# Mutating a minibinder against a Polaromonas cupin

The target was a cupin domain-containing protein from Polaromonas sp.

Target sequence: MKVSITQALKRLPGPPTTAYPQGAPFTTLMAGAGRDAGMRVEVFAPLGADLQTPHAQDELYFVHSGTAVLVINGQHFDAAAGDAFFVASGVAHQFEKISDNFVTWVVFYGPQK

Starting binder sequence: NFRNLSPATRARIERLRREIQRVLAQLAAGPSPEERRRLRKRLAELVEEVRALGGADALSFER

In silico complex, binder last:
Amino acid sequence: MKVSITQALKRLPGPPTTAYPQGAPFTTLMAGAGRDAGMRVEVFAPLGADLQTPHAQDELYFVHSGTAVLVINGQHFDAAAGDAFFVASGVAHQFEKISDNFVTWVVFYGPQK
Amino acid sequence: NFRNLSPATRARIERLRREIQRVLAQLAAGPSPEERRRLRKRLAELVEEVRALGGADALSFER
């Protein structure tokens, strides 16, 4: 199974959420089933602000394009294309200073905690 | 911090959050380059105001 970044971006905005009632800057592209039901892959293009809160699952970010600053538990990390980040479940994090073309893949995996 | 804010400050933050949501929807609709620059400047101002009133936690919603 393959989804290109072009195909992924065409699916945005994703379904509405509480934070994004007119459509989310993310959507699930692939999800595990059965024993892998805790895993899913999203694309995230926040458009200048990140309104999300700590998640119940561990996360990996794989930056596709653009720049931002990822703040993890108060510590600041420059983010650019090709960078990867791990954020453990429940750890506060937020992208800031988000460039116009910022796009990242997100993998959620593991049990919800 | 957000928990300790006055009702008036929390109400102000909630109004700013809704404006942020509206600006993000406008950005998602594919505006002209000039409109995008204006919307992004407005967005940055709103985000900074929310942070000034209630800290980084005040900006976030649950997914």

All structures and outcomes here were computed, and none was measured by experiment.

## Trial 1: Q21E and R36K

Modelled with the target, the Q21E/R36K variant seemed a weaker binder than the starting design. The binder's Q21, in helix 1, had hydrogen-bonded to the backbone of target T18 and A19, while R36, in helix 2, had formed a salt bridge with target D100. The variant could not be placed confidently, so either mutation may have been responsible.

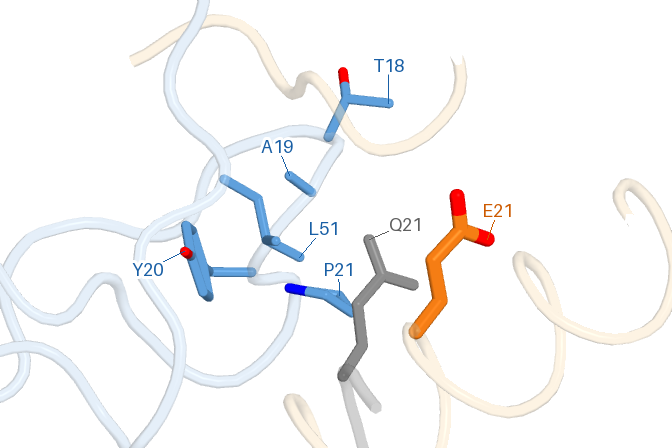
Q21E near target T18, A19 and P21, with the old side chain in gray, the new one in orange and target residues in blue. Here and below, any dashes link polar atoms that lie close in one sampled model; only those that persist from model to model count as bonds in the text.

## Trial 2: L43W

The predicted verdict on L43W was a badly impaired binder. In helix 2, L43 had rested against target G48 and A49. No reliable pose emerged with tryptophan, whose large ring probably could not fit so close to the target's loop.

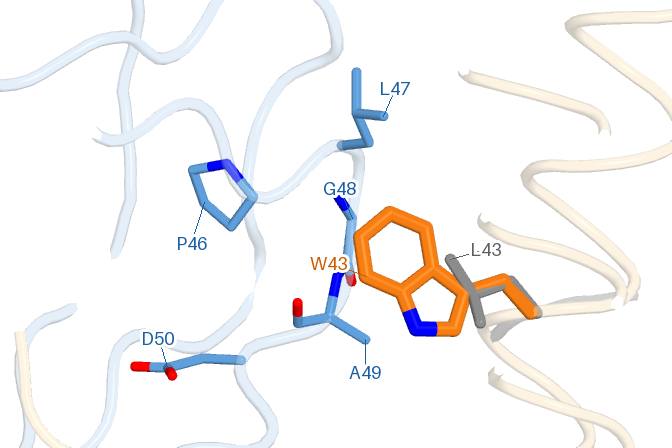
L43W, laid onto the earlier pose, near target L47, G48 and A49.

## Trial 3: N1S

Compared with the working design, still the starting sequence, N1S showed essentially no change in predicted affinity. Neither residue at the binder's N-terminus made lasting contact with the target, although S60 lost its packing against target T53. The mutation was not kept.

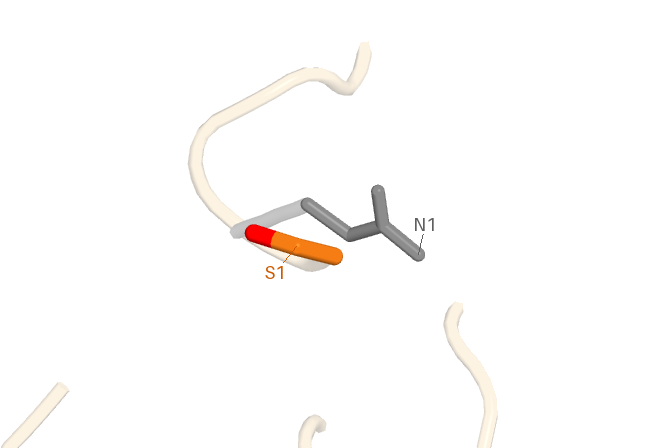
N1S, with no target residue close enough to draw.

## Trial 4: L24V and R40K

Set against the working design, L24V/R40K was predicted to bind far less well. The binder's L24 had nestled among target Y20, L47, A49 and L51. Its R40 had paired with target D100 and hydrogen-bonded to the backbone of L47 and I98. The variant's pose was uncertain. Valine has less reach than leucine, and lysine lacks arginine's broad hydrogen-bonding head, so either could have hurt.

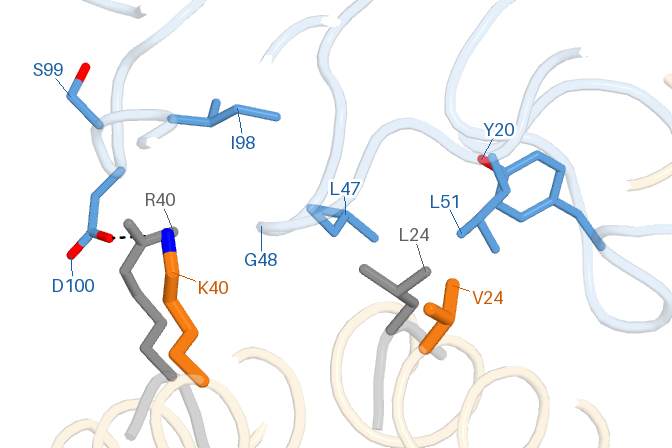
L24V and R40K among target Y20, L47, L51, I98 and D100.

## Trial 5: I20A

With I20A, predicted affinity fell. The isoleucine in helix 1 had packed against target L51, and the alanine variant gave no dependable pose. Trimming it may have removed hydrophobic support for the interface or for the binder's own fold.

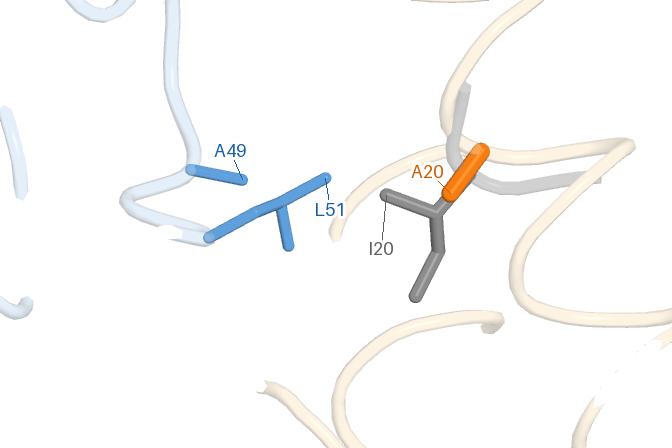
I20A near target A49 and L51.

## Trial 6: E48S and F61D

In the modelled complex, E48S/F61D appeared to be a stronger binder, and it became the working design. Binder position 48 had no steady target contact before or after. In the binder's tail, F61 had packed on target A19 and L51 and hydrogen-bonded through its backbone to L51 and T53. D61 instead lay against target F26, L51 and Q52, near the like charge of D50.

The pose also shifted. Binder I20 and L24 came away from target L51, while A28 reached Q22 and binder R40 added contacts with G48 and the S99 backbone. The new seating may explain the gain, but neither mutation was tested alone.

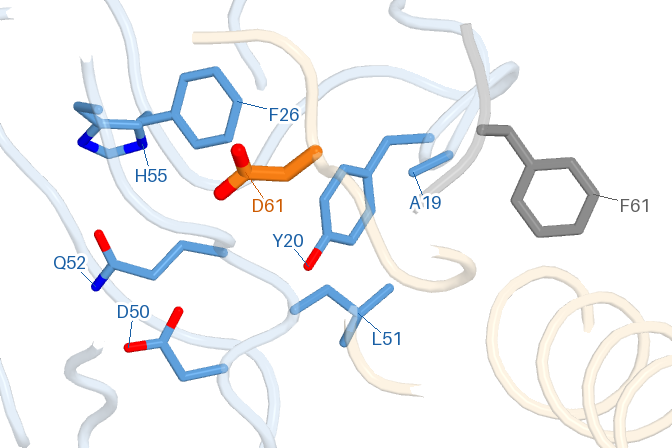
F61D near target A19, F26, D50, L51 and Q52, with the old binder laid onto the new pose.

## Trial 7: R40W and E62L

For R40W/E62L, the computed verdict was a severely impaired binder. The binder's R40 had bridged to target D100 and hydrogen-bonded to the backbone of I98 and S99, while E62 had leaned on target T18. No trustworthy pose was found. Tryptophan cannot form that salt bridge, a plausible cause, though E62L may have contributed.

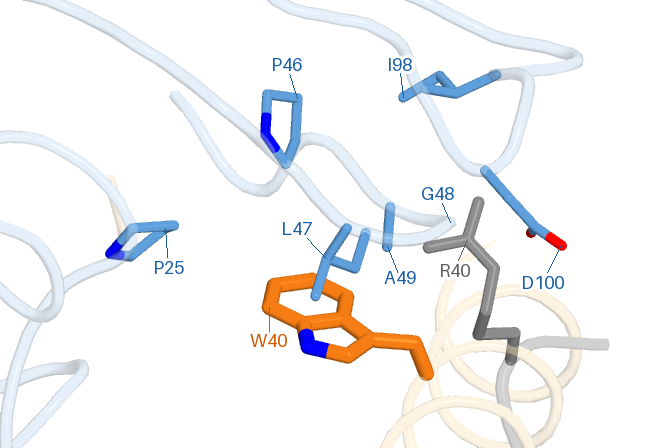
R40W near target L47, G48, I98 and D100.

## Trial 8: I20L and S60T

Relative to the working design, I20L/S60T showed a loss of predicted affinity. Leucine packed on target L51, which I20 now only grazed, and binder L43 picked up target L47. Like the serine before it, T60 just brushed target A19, L51 and T53. These contacts do not explain the loss.

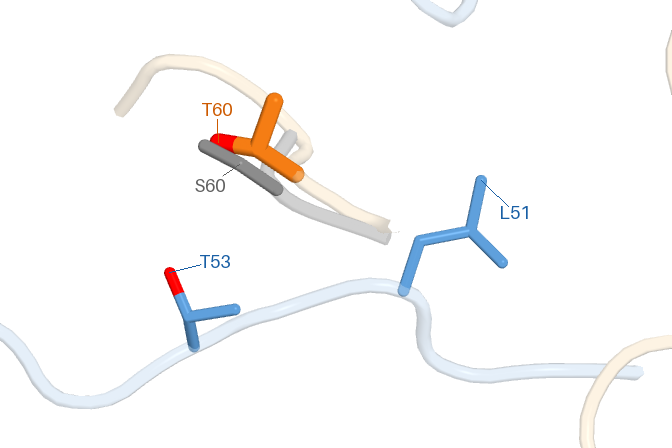
S60T beside target L51 and T53.

## Trial 9: E45D and A58V

The predicted binding of E45D/A58V was superior to that of the working design, and both mutations were carried forward. Neither position, in helix 2 and the tail respectively, held a steady target contact before or after. Elsewhere, binder L43 gained packing on target L47 and binder R63 on target F108, so any benefit was probably indirect.

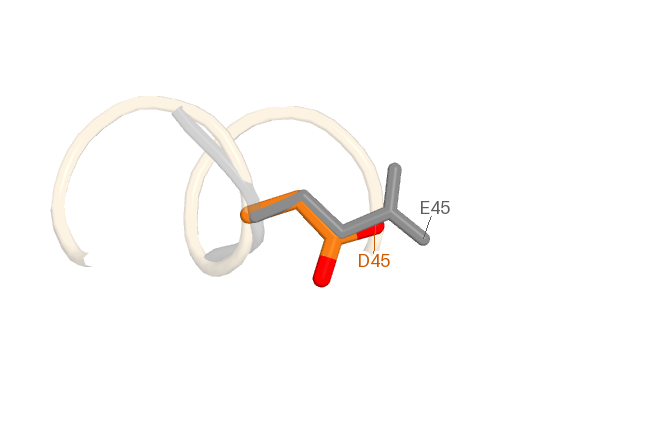
E45D, with no target residue near enough to show.

## Trial 10: R63Q

R63Q cost a great deal of predicted affinity. The binder's terminal arginine had lain against target F26, F44, H55 and F108 and formed a salt bridge with E42. The glutamine variant had no convincing pose. Shorter and neutral, it presumably could not match arginine's combination of ring packing and charge pairing.

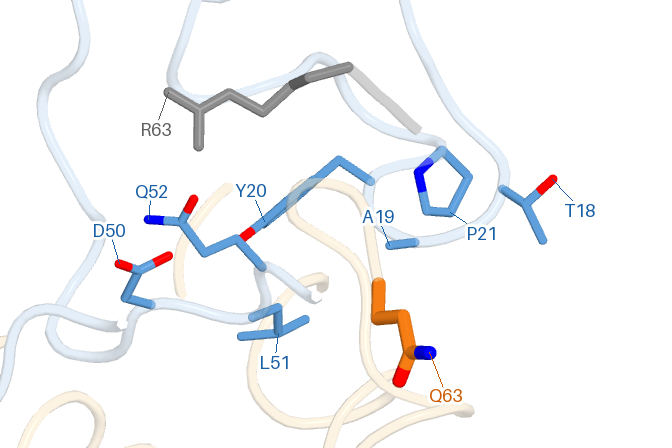
R63Q, laid onto the earlier pose, near target Y20, D50, L51 and Q52.

## Trial 11: D61F and E62L

Modelled on the target, D61F/E62L looked like a much weaker binder. The restored phenylalanine packed on target A19 and L51, without aspartate's contacts to Y20, F26 and Q52. Binder E62 had packed on target T17 and T18 and hydrogen-bonded to T18, whereas leucine only skimmed F26 and T53. This stretch of the tail seemed to suit polar residues, though the two effects could not be separated.

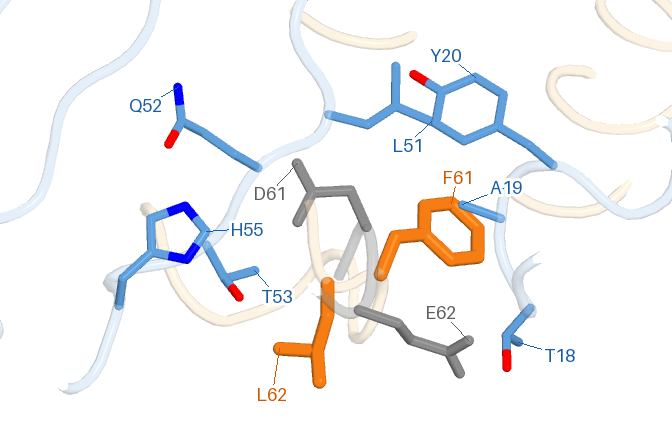
D61F and E62L near target T18, A19, Y20, L51 and T53.

## Trial 12: S60G

The predicted verdict on S60G was an improved binder, and it became the working design. Serine had made only glancing contact, but glycine formed a backbone-to-backbone hydrogen bond with target L51. Next door, binder D61 left target F26, Q52 and the like-charged D50, and hydrogen-bonded to T17 and the T18 backbone. Glycine's flexibility and lack of a side chain probably let the tail settle closer and gave the aspartate better partners.

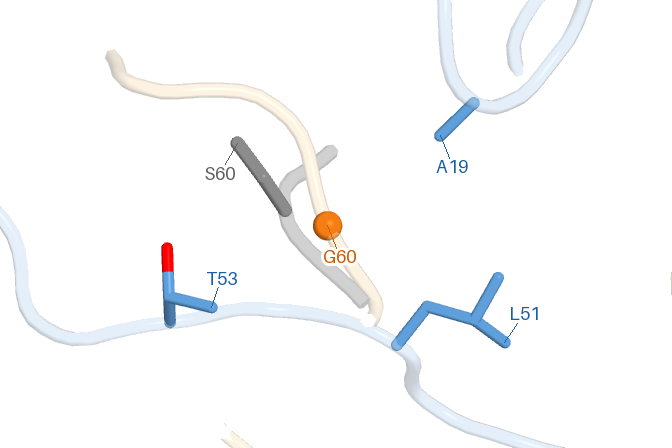
S60G beside target A19, L51 and T53.

## Trial 13: R63V

Compared with the working design, R63V showed a large loss of predicted affinity. Valine touched target F44, Q52 and H55, but arginine's packing on F26 and F108 and its salt bridge to E42 were gone. The mutation also removed a positive charge from near the target's own R40, which apparently did not compensate.

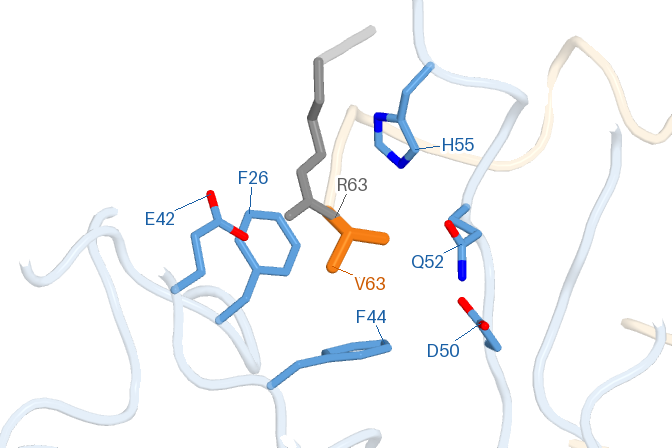
R63V near target F26, E42, F44, Q52 and H55, with the old binder laid onto the new pose.

## Trial 14: R36K and G60A

Against the working design, the modelled binding of R36K/G60A was far inferior. Despite keeping the charge, K36 did not maintain the salt bridge to target D100. A60 lost glycine's backbone bond to target L51, and binder D61 gave up its hydrogen bonds to target T17, T18 and A19. A new bond from binder R63 to target Q52 was not enough, and either mutation could have driven the decline.

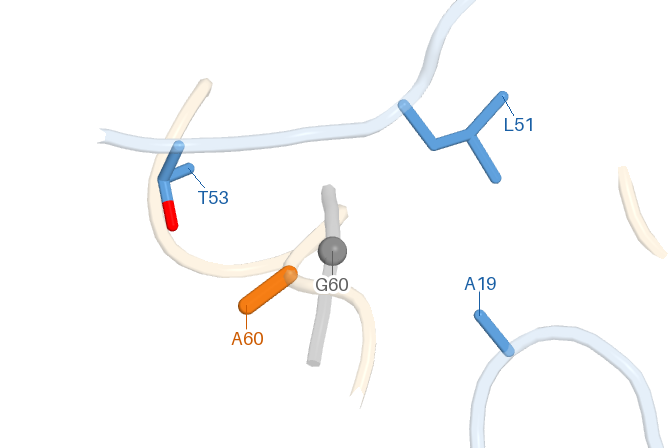
G60A beside target A19, L51 and T53.

## Trial 15: L27K and R51K

With L27K and R51K, predicted affinity dropped steeply. Binder L27 had only brushed target L47, but R51, in helix 2, had hydrogen-bonded to the backbone of target D50 and Q52 and packed on Q94. The variant could not be positioned reliably. Lysine may have failed to span those backbone groups, or a charge at 27 may have been unwelcome.

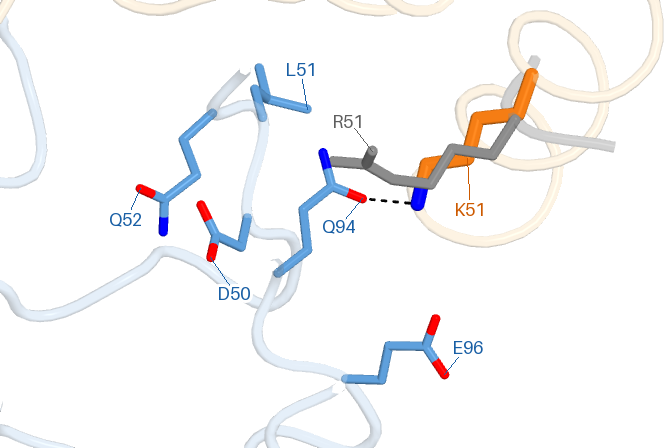
R51K near target D50, Q52 and Q94.

## Trial 16: G60Y and R63A

The G60Y/R63A variant seemed a far weaker binder in the model. Tyrosine packed on target L51, Q52 and T53 but lacked glycine's backbone bond, and A63 kept none of arginine's contacts. Binder R51 and D61 also lost hydrogen bonds to the backbone of target Q52 and T18, respectively. The earlier results at 63 suggest that losing arginine could account for much of this.

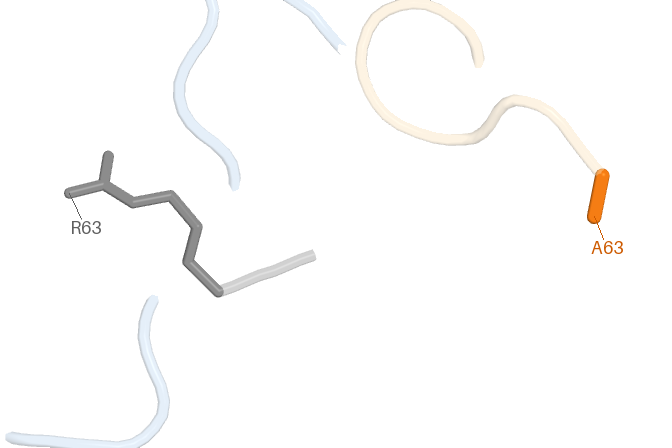
R63A, with the old binder laid onto the new pose and no target residue close enough to draw.

## Trial 17: A25V and D61Q

The computed verdict on A25V/D61Q was a greatly impaired binder. Valine packed more fully on target Q22 than alanine had, and binder E62 gained contacts with target H55 and A56. However, Q61 merely rested on target T17 and T18, without aspartate's hydrogen bonds to that loop, and binder R51 lost its bond to target Q52. A short carboxylate probably suits the loop better, although D61Q was not tested alone.

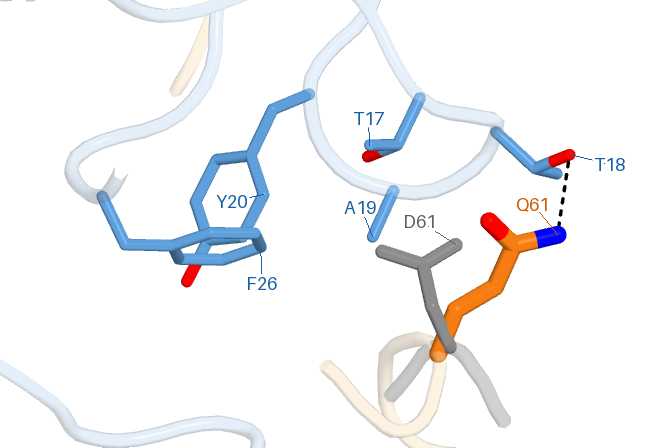
D61Q near target T17, T18 and A19.

## Trial 18: R63I

Next to the working design, R63I showed a sharp fall in predicted affinity. No credible pose replaced the one in which arginine met target F26, E42, H55 and F108. As with valine, a branched hydrophobic side chain seemed a poor substitute for a long, charged one.

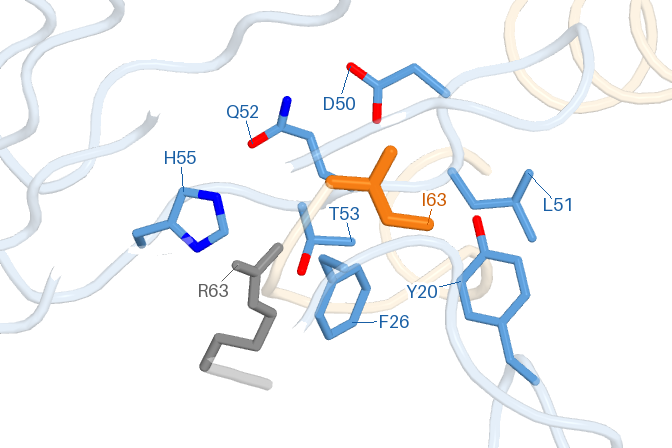
R63I, laid onto the earlier pose, near target F26, Q52 and H55.

## Trial 19: A56V

The predicted binding of A56V was inferior to that of the working design. Alanine had lightly touched target T53, and valine grazed Q52 as well. Further along the tail, G60 lost its bond to target L51, and D61 lost its bonds to the backbone of target T18 and A19. The extra bulk may have nudged the tail out of place.

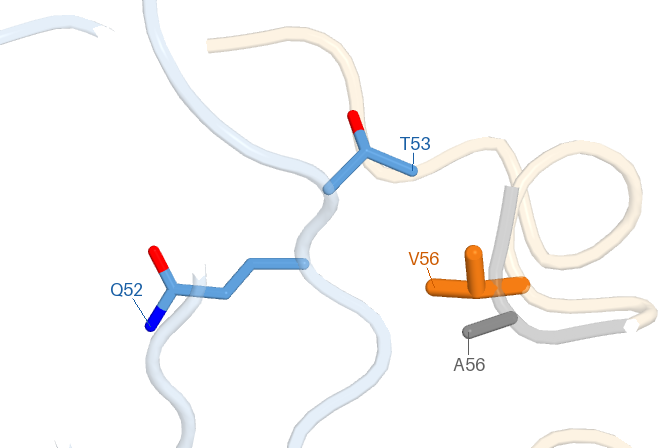
A56V beside target Q52 and T53.

## The best design and what the target wants

The best design came from trial 12. It carried E45D, E48S, A58V, S60G and F61D, had a confidently modelled interface, and was predicted to bind far better than the starting design.

Final binder sequence: NFRNLSPATRARIERLRREIQRVLAQLAAGPSPEERRRLRKRLADLVSEVRALGGADVLGDER

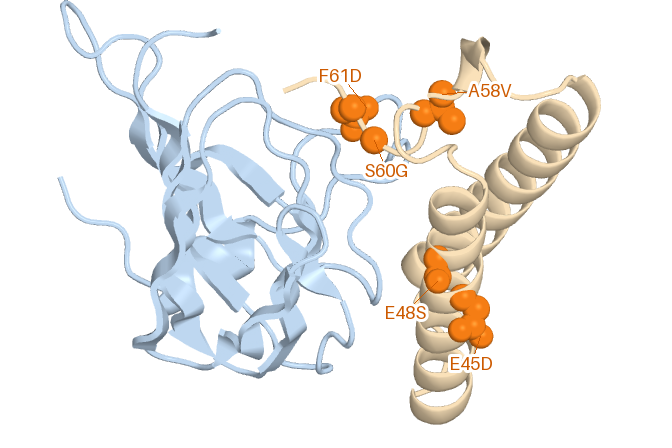
The final complex, with the target in pale blue, the binder in pale orange and side chains that differ from the start as orange spheres.

The predictions most clearly favored arginine at binder position 63, pairing with target E42 amid F26, H55 and F108. Glutamine, valine and isoleucine each caused a large predicted loss on their own. Earlier in the tail, they favored glycine at 60, bonded to the target's L51 backbone, and aspartate at 61, bonded to the target's T17 to A19 loop. Alanine was preferred to valine at 56.

On helix 2, the models favored arginines at 36 and 40 for target D100, and at 51 for the backbone of target D50 and Q52. Lysine variants fared poorly at all three, though always alongside another mutation. Moderately sized hydrophobic residues completed the interface, with binder L24 on target Y20, and L43, V47 and L59 along target L47, A49 and L51. Binder Q21 added a hydrogen bond to the target's A19 backbone.

Overall, the predictions argued against replacing those arginines, putting tryptophan at 43 or crowding the tail. They favored a flexible tail that could bring its backbone and charged side chains close to the target.